A minibinder against a Patescibacteria HIT domain protein

The target is a HIT domain-containing protein from the Patescibacteria group, or possibly one domain of it: MAVPTTTGTAFFFKKFNYNHFYMATKKYFNMANARVPEQLKQMEDLQKMKICPFCRKYFEKNHREPILREGKNWLVTKNDYPYEGSRVHMIINYKKHIDSVEKISPQSMIELFSHIRWIKKKFNIRGGAFLMRFGDIKYTGASITHLHAHLISGYKQKKDSESIKQKIGYKK

The starting design is a 64-residue minibinder: MKYRVLLYFRDPEMDDNPGAFDLYDYKEFTDKKEAKKVYKEYKKYGEKQKKKGIPYKVYLRPLS

Structure prediction before any mutation:
Amino acid sequence: MAVPTTTGTAFFFKKFNYNHFYMATKKYFNMANARVPEQLKQMEDLQKMKICPFCRKYFEKNHREPILREGKNWLVTKNDYPYEGSRVHMIINYKKHIDSVEKISPQSMIELFSHIRWIKKKFNIRGGAFLMRFGDIKYTGASITHLHAHLISGYKQKKDSESIKQKIGYKK
Amino acid sequence: MKYRVLLYFRDPEMDDNPGAFDLYDYKEFTDKKEAKKVYKEYKKYGEKQKKKGIPYKVYLRPLS
Repeated sequence: MAVPTTTGTAFFFKKFNYNHFYMATKKYFNMANARVPEQLKQMEDLQKMKICPFCRKYFEKNHREPILREGKNWLVTKNDYPYEGSRVHMIINYKKHIDSVEKISPQSMIELFSHIRWIKKKFNIRGGAFLMRFGDIKYTGASITHLHAHLISGYKQKKDSESIKQKIGYKK
Repeated sequence: MKYRVLLYFRDPEMDDNPGAFDLYDYKEFTDKKEAKKVYKEYKKYGEKQKKKGIPYKVYLRPLS
């Protein structure tokens, strides 16, 4: 009934673990913003491997929905973890690994709206919301640092409808 | 192990430079031989459309 332990392992792991956690500063995710347990598990695993799943090299290995449309600077896919209640939830993913809007090229800005128009037509969207979280992930409510946009559409409002809700930032 | 076979065509009517590639069809298989068969079918169709001036891309990818 004894649980095996190793004294040297405990001492060495404590020192190693402190240095390892202290030295591991590059973050791809904000774990607090995972919306479901499967998403959290995926984010944790990828962070340990130091993989950004939105970088083009890793995208198709780590994103379950296929790429629906790919342009020069952006790709379009369905969100693997759509916001609760949405009818349509697309990700428009920037192909360069950046987290800030000032680094988006002018040509990329024009292309972005071509993808928005394509999605609207393809999915018969009569109304929706376009959202791009950017900058320091501790401000934004985003789960991943790699710049991407959301296009979200729900259903026609009826009496007693609930709205789709999502984080835009944090209260004091 | 699962496999995904995908066929894309360029959309010549979009206003972005130099045009996007749109997913036309995809299928998933557990049998790699079936995936390879569909890959060849997509490639054959893609070549037919290419002769009409429509570029294509076809992929066979393992899923993790």

The site centres on target residues R64 to K72, a stretch of loop and short strand flanked by helices bearing E60 to N62 and E111 to K122. The binder's second strand pairs with this stretch, F21 hydrogen bonding backbone to backbone with target E70 and L23 with target L68. Every structure and binding outcome described here is predicted by computation rather than measured. Each variant is compared with the parent sequence, the best design up to that point, and all replacements are in the binder.

The first variant carries F21E, L23K and Y26L. Besides the strand pairing, the parent has L23 against target P66 and L68, and Y26 against P66. The variant is expected to be a much weaker binder. No reliable bound arrangement emerges, plausibly because charged side chains make a poor substitute for the strand's nonpolar surface.

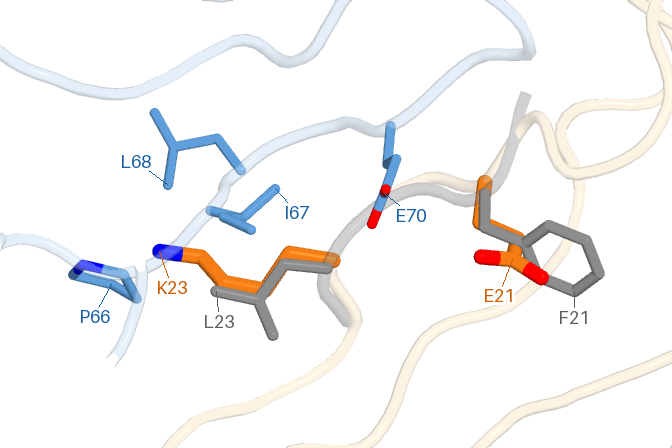
F21E and L23K overlaid on the parent's pose near target P66, I67, L68 and E70, with old side chains gray, new ones orange and target residues blue. The close-ups each come from a single predicted structure, whose polar contacts are dashed; the text goes by what most predictions agree on, which may be fewer bonds.

D11N, A20F and L23M alter a loop aspartate that forms a salt bridge with target R69, a loop alanine resting on that arginine, and the strand leucine. The modelled interaction gets weaker. M23 keeps the leucine's contacts, N11 loses the bridge, and F20 extends to target G71, E111 and H115. The added surface may not repay the lost charge pair, or the ring may crowd the site.

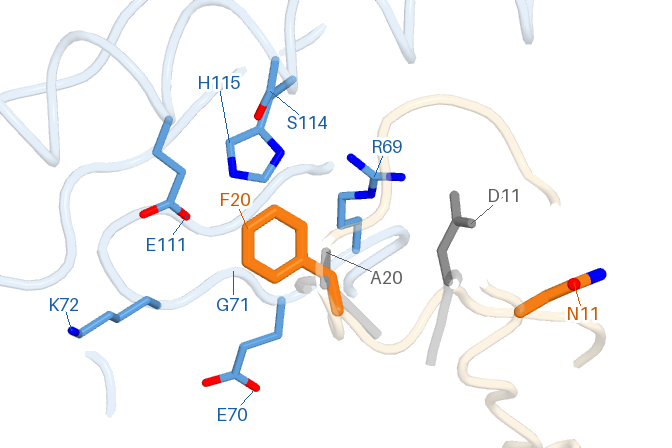
A20F and D11N, with target R69, G71, E111 and H115.

Next come Y8W, F21Y and D22E. Y8, on the first strand, lies against target I67 and hydrogen bonds to its backbone, F21 pairs with target E70, and D22 engages target R69 and W118. The combination is predicted to diminish binding. Y21 preserves the pairing, and E22 holds W118 while moving its salt bridge from R69 to target K122. W8 spreads over target I67 to E70 but lacks the hydrogen bond, so the missing tyrosine hydroxyl is one possible cause.

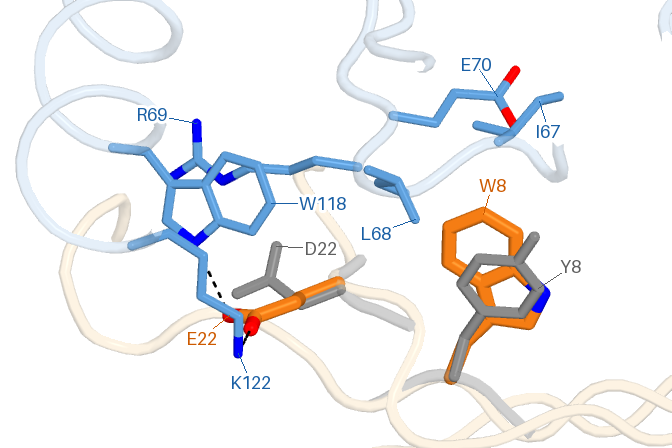
D22E and Y8W, with target I67 to E70, W118 and K122.

R4V, M14T and S64A remove side chains at scattered points. R4 hydrogen bonds to the backbone of target R64 and touches P66, M14 lies on target W118, and the terminal S64 bonds to the backbone of target K61. Predicted binding is essentially unchanged, and the parent stays. V4 and T14 make no lasting contact, while A64 rests on target K61 and N62. The binder shifts, bringing its N17 to target R69 and its P18 to target E111, which may offset the losses.

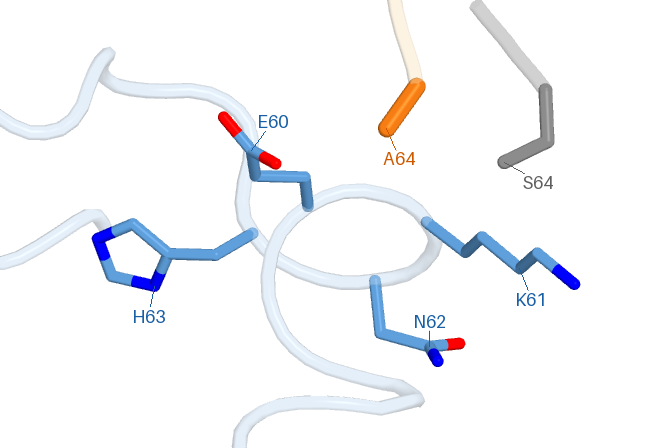
S64A, with target E60 to H63.

D15I, D16E and A20H all fall in the loop before the second strand. D15 has no stable partner, D16 touches target S114, and A20 touches target R69. This variant is predicted to bind far more weakly. Neither I15 nor E16 holds the target, H20 reaches the same residues as F20 did, and binder Y8 no longer packs against target I67. A bulky residue at 20 may prevent close seating, though the other replacements could contribute.

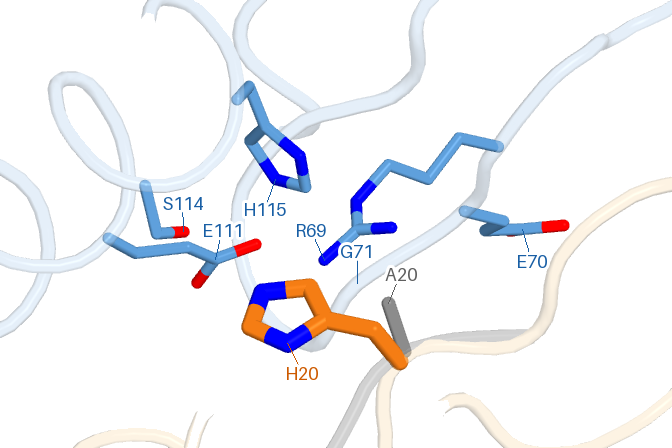
A20H, with target R69, G71, E111 and H115.

Another variant combines N17D, D22E and S64N. Loop residue N17 has no steady partner, D22 contacts target R69 and W118, and S64 bonds to the backbone of target K61. It is expected to be a stronger binder and becomes the parent sequence. D17 makes no stable contact, and E22 again links target W118 and K122. N64 pairs its backbone with target K61 and both bonds to and rests on N62, while binder L63 settles against K61. The longer acid and a better anchored terminus could both help, although D22E also appeared in a weaker variant and cannot take the credit alone.

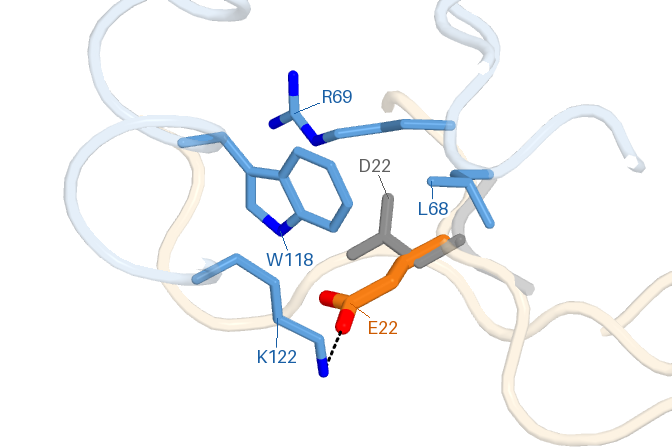
D22E, with target L68, R69, W118 and K122.

G19D, D31S and K57R change two loop positions and one on the third strand, none in steady contact with the target. The modelled interaction weakens. D19 only grazes target E70, and the other two remain uninvolved, yet binder Y8, D16 and L63 lose their packing. The effect seems indirect, and the contacts do not reveal its source.

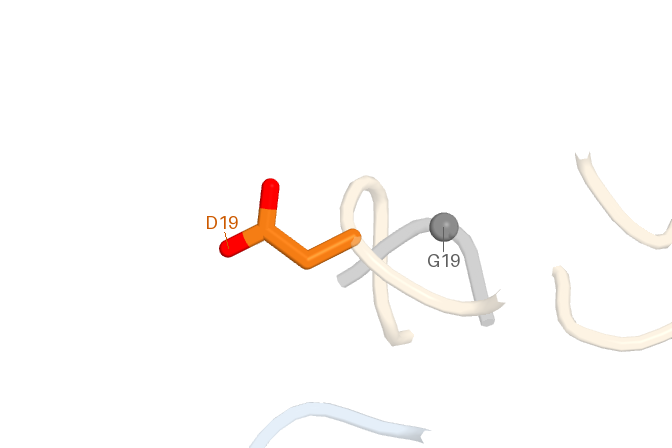
G19D, with the old binder overlaid on the new pose and no target residue near enough to draw.

E22M, P62W and N64T replace the glutamate joining target W118 and K122, a proline that brushes target K61, and the asparagine holding K61 and N62. These replacements are predicted to diminish binding. M22 still lies on W118 but forms neither the hydrogen bond nor the salt bridge. W62 and T64 find no partner, and the packing of binder D16 and L63 disappears. Nonpolar contact at 22 probably supplies only part of what the carboxylate offers.

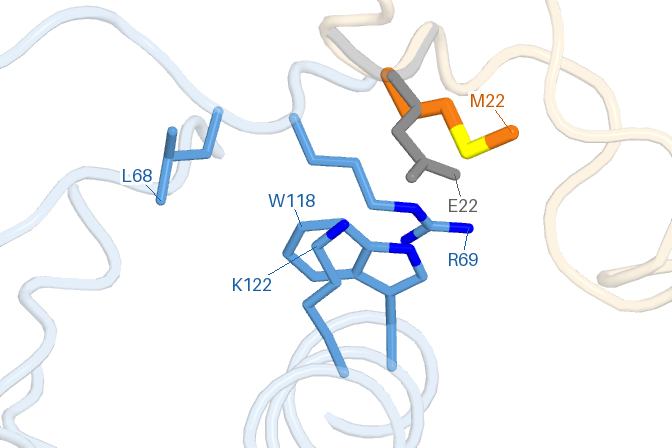
E22M, with target L68, R69, W118 and K122.

R4Y, Y8V and E13Q affect both first-strand hydrogen bonds to the target backbone, at R64 and I67, and a loop salt bridge that this parent makes to target K121. A much weaker binder is expected, and no credible complex is obtained. Since R4 was lost earlier without overall cost, suspicion falls more on Y8V, whose short side chain cannot hydrogen bond, or on the combined losses.

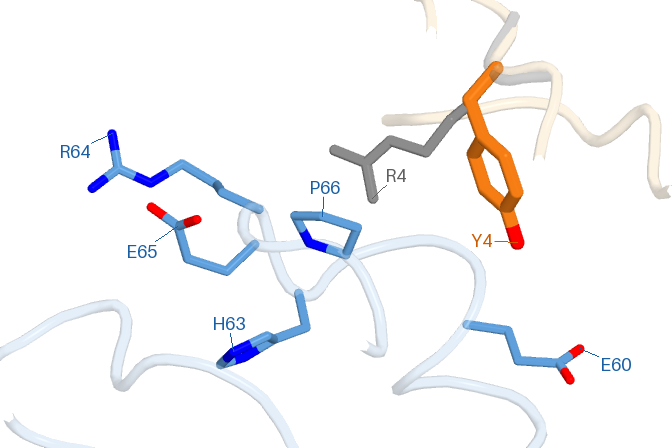
R4Y overlaid on the parent's pose, with target E60 and H63 to P66.

R4N, E22A and L23D change the arginine beside target R64 and P66, the glutamate at target W118 and K122, and the leucine on target P66 and L68. The modelled interaction gets far weaker, with no dependable pose. Alanine lacks the glutamate's reach and charge, and aspartate, a poor strand former, would put a charge against a nonpolar patch. Either could undermine the strand pairing.

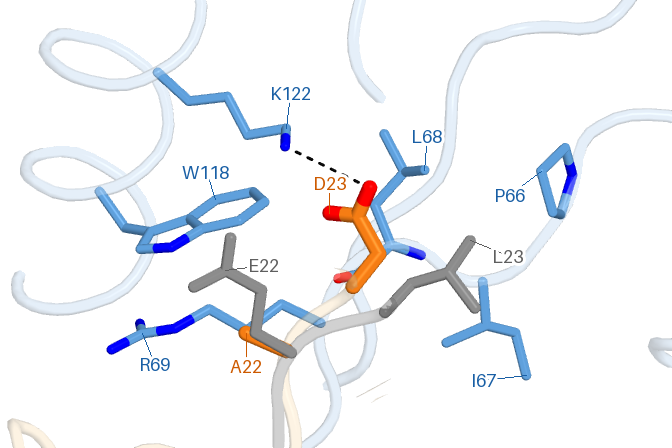
L23D and E22A, with target P66 to R69, W118 and K122.

In the variant with L6V, A20V and E22H, the outgoing residues are a first-strand leucine that skims target P66, the alanine on target R69, and the same glutamate. It is predicted to bind much more weakly. V6 loses touch, V20 meets target R69 and G71, and H22 lies on R69 with no hold on W118 or K122. Contacts from binder D16, L63 and N64 also lapse. Losing the link to the target helix is a likely cause, perhaps compounded by bulk at 20.

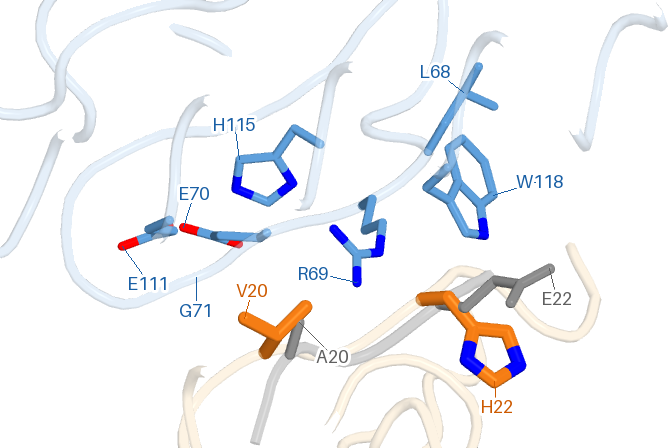
A20V and E22H, with target R69, G71 and W118.

R10S, D15N and G19D alter three loop residues that have no stable target contact. Together they are predicted to boost binding, and the variant becomes the parent sequence. N15 hydrogen bonds to target R69, and binder D16 gains a salt bridge to the same arginine. S10 stays free, while D19 skims target E70 to K72. The salt bridges of binder D11 and E13 are lost, as is R4's packing on target P66. The loop apparently finds a better way to hold R69. G19D was also in a weaker variant, so its own effect is unclear.

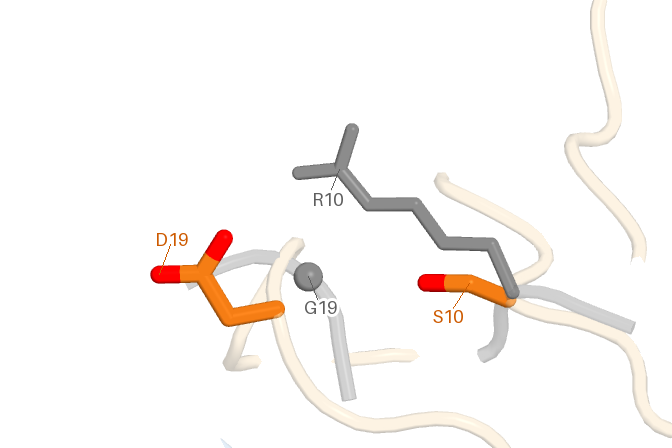
G19D and R10S, with no target residue near enough to draw.

Y24H and D25E on the second strand, with Y42F in the helix, replace residues that do not engage the target. Binding is predicted to stay about the same, so the parent is retained. The new side chains make no steady contacts either, consistent with tolerant positions outside the interface.

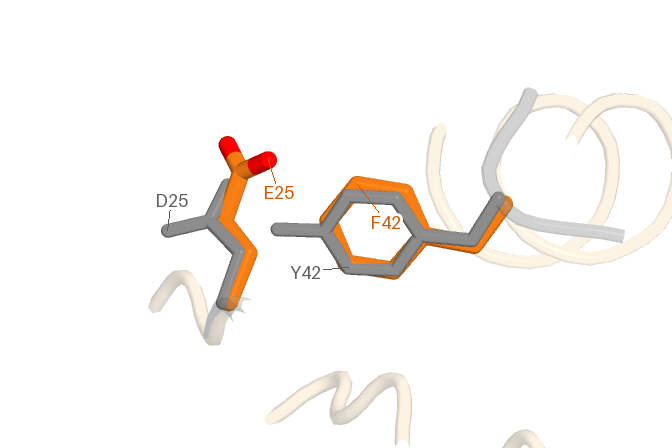
D25E and Y42F, with no target residue near enough to draw.

The next variant has R4I, N15Q and D17K. In the parent, R4 bonds to the backbone of target R64, N15 bonds to target R69, and D17 sits near the like charge of target E111. The modelled interaction becomes much weaker. I4 and Q15 have no partners, and K17 touches target Q107 rather than pairing with E111. The binder shifts, and its D16 releases target R69 and S114, although D11 regains R69. Any benefit of removing the repulsion seems outweighed by disruption of the loop.

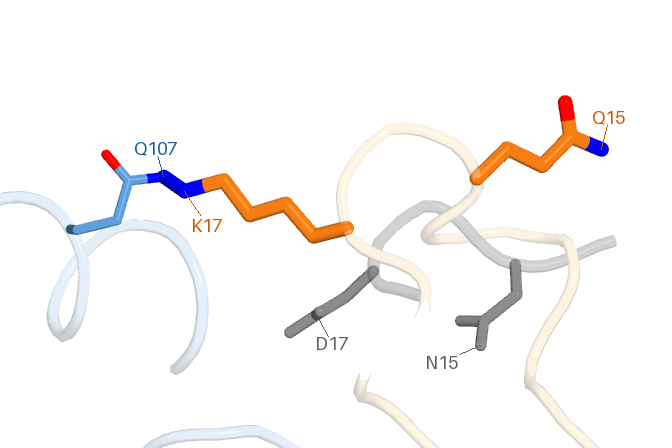
D17K and N15Q near target Q107, with the old binder overlaid on the new pose.

M14I is then combined with Y24H and D25E. M14 now only brushes target K121, and the other two have no lasting contacts. This variant is predicted to bind more tightly and becomes the parent sequence. None of the new side chains holds the target, but binder R4 returns to target P66, and binder L63 and N64 re-engage target K61. Because Y24H and D25E made little difference alongside Y42F, M14I is the likeliest contributor, perhaps through loop shape, though it is never tested alone.

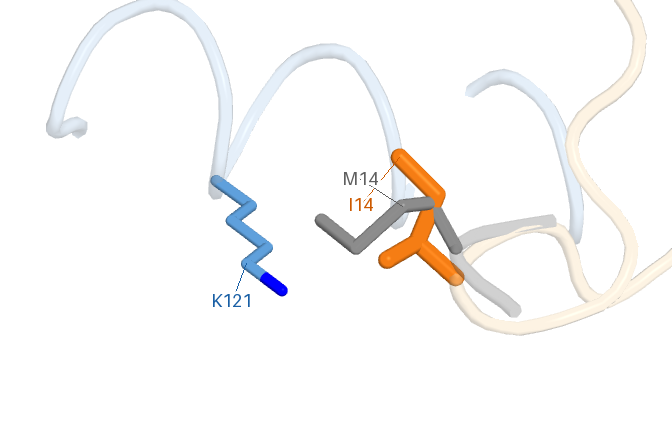
M14I, with target K121.

E22Y, L23K and N64S replace the residues that hold target W118 and K122, P66 and L68, and K61 and N62, respectively. The result is expected to be a far weaker binder, and it adopts no reliable pose. Every variant with a charge at 23 behaves this way, which suggests that the position needs a nonpolar side chain, although other replacements always accompany it.

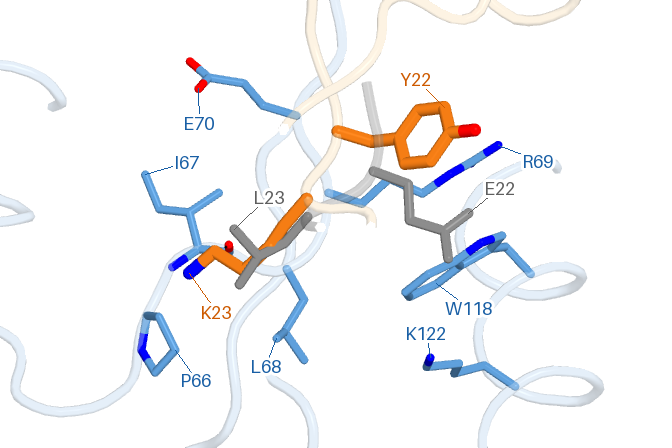
L23K and E22Y overlaid on the parent's pose, with target P66, L68, W118 and K122.

L6F, A20I and R61F enlarge the residues that skim target P66 and rest on target R69, and remove a third-strand arginine that pairs with target E60 while lying near the like-charged R56. They are predicted to diminish binding. F6 packs on P66, I20 on R69 and F61 on E60, without the salt bridge. The binder shifts, and its N15 and D16 give up their polar contacts with R69, which binder E22 takes up. Nonpolar packing appears not to compensate for the lost polar contacts.

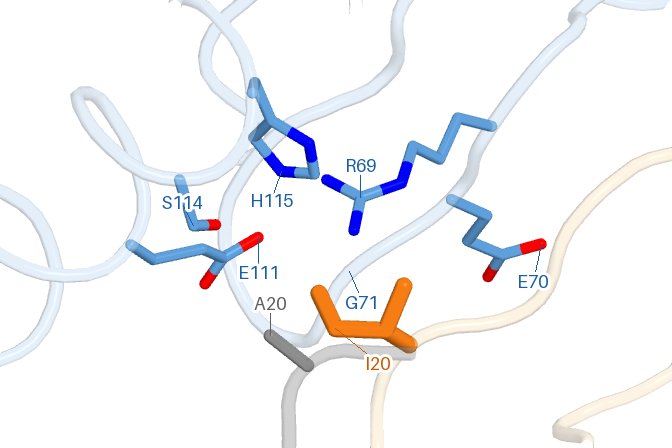
A20I, with target R69 to G71, E111, S114 and H115.

The best design overall carries R10S, M14I, D15N, N17D, G19D, D22E, Y24H, D25E and S64N. It has a confidently modelled interface and is predicted to bind far more tightly than the starting design: MKYRVLLYFSDPEINDDPDAFELHEYKEFTDKKEAKKVYKEYKKYGEKQKKKGIPYKVYLRPLN

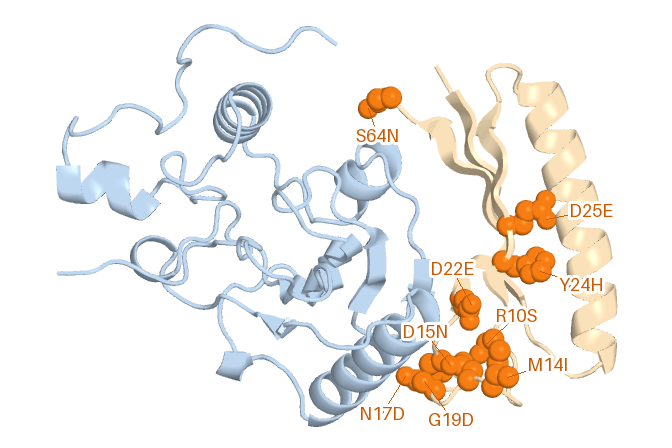
The final complex, with the target pale blue, the binder pale orange and side chains that differ from the start shown as orange spheres.

For this target, the predictions favor a binder strand paired with target L68 and E70 through positions 23 and 21, with leucine at 23 and tyrosine at 26 covering target P66. They favor glutamate at 22 to join target W118 and K122, tyrosine at 8 to hold target I67, and asparagine at 15 with aspartate at 16 around target R69, beside a small alanine at 20. At the margins, the best design uses R4 against the backbone of target R64, R61 against target E60, and L63 and N64 against target K61 and N62, though R4 can be lost in at least one setting.

The predictions disfavor charge at 23, a non-acidic residue at 22, larger side chains at 20, and giving up hydrogen bonds or salt bridges for more packing. Since replacements always come in groups, these preferences are inferences from recurring patterns.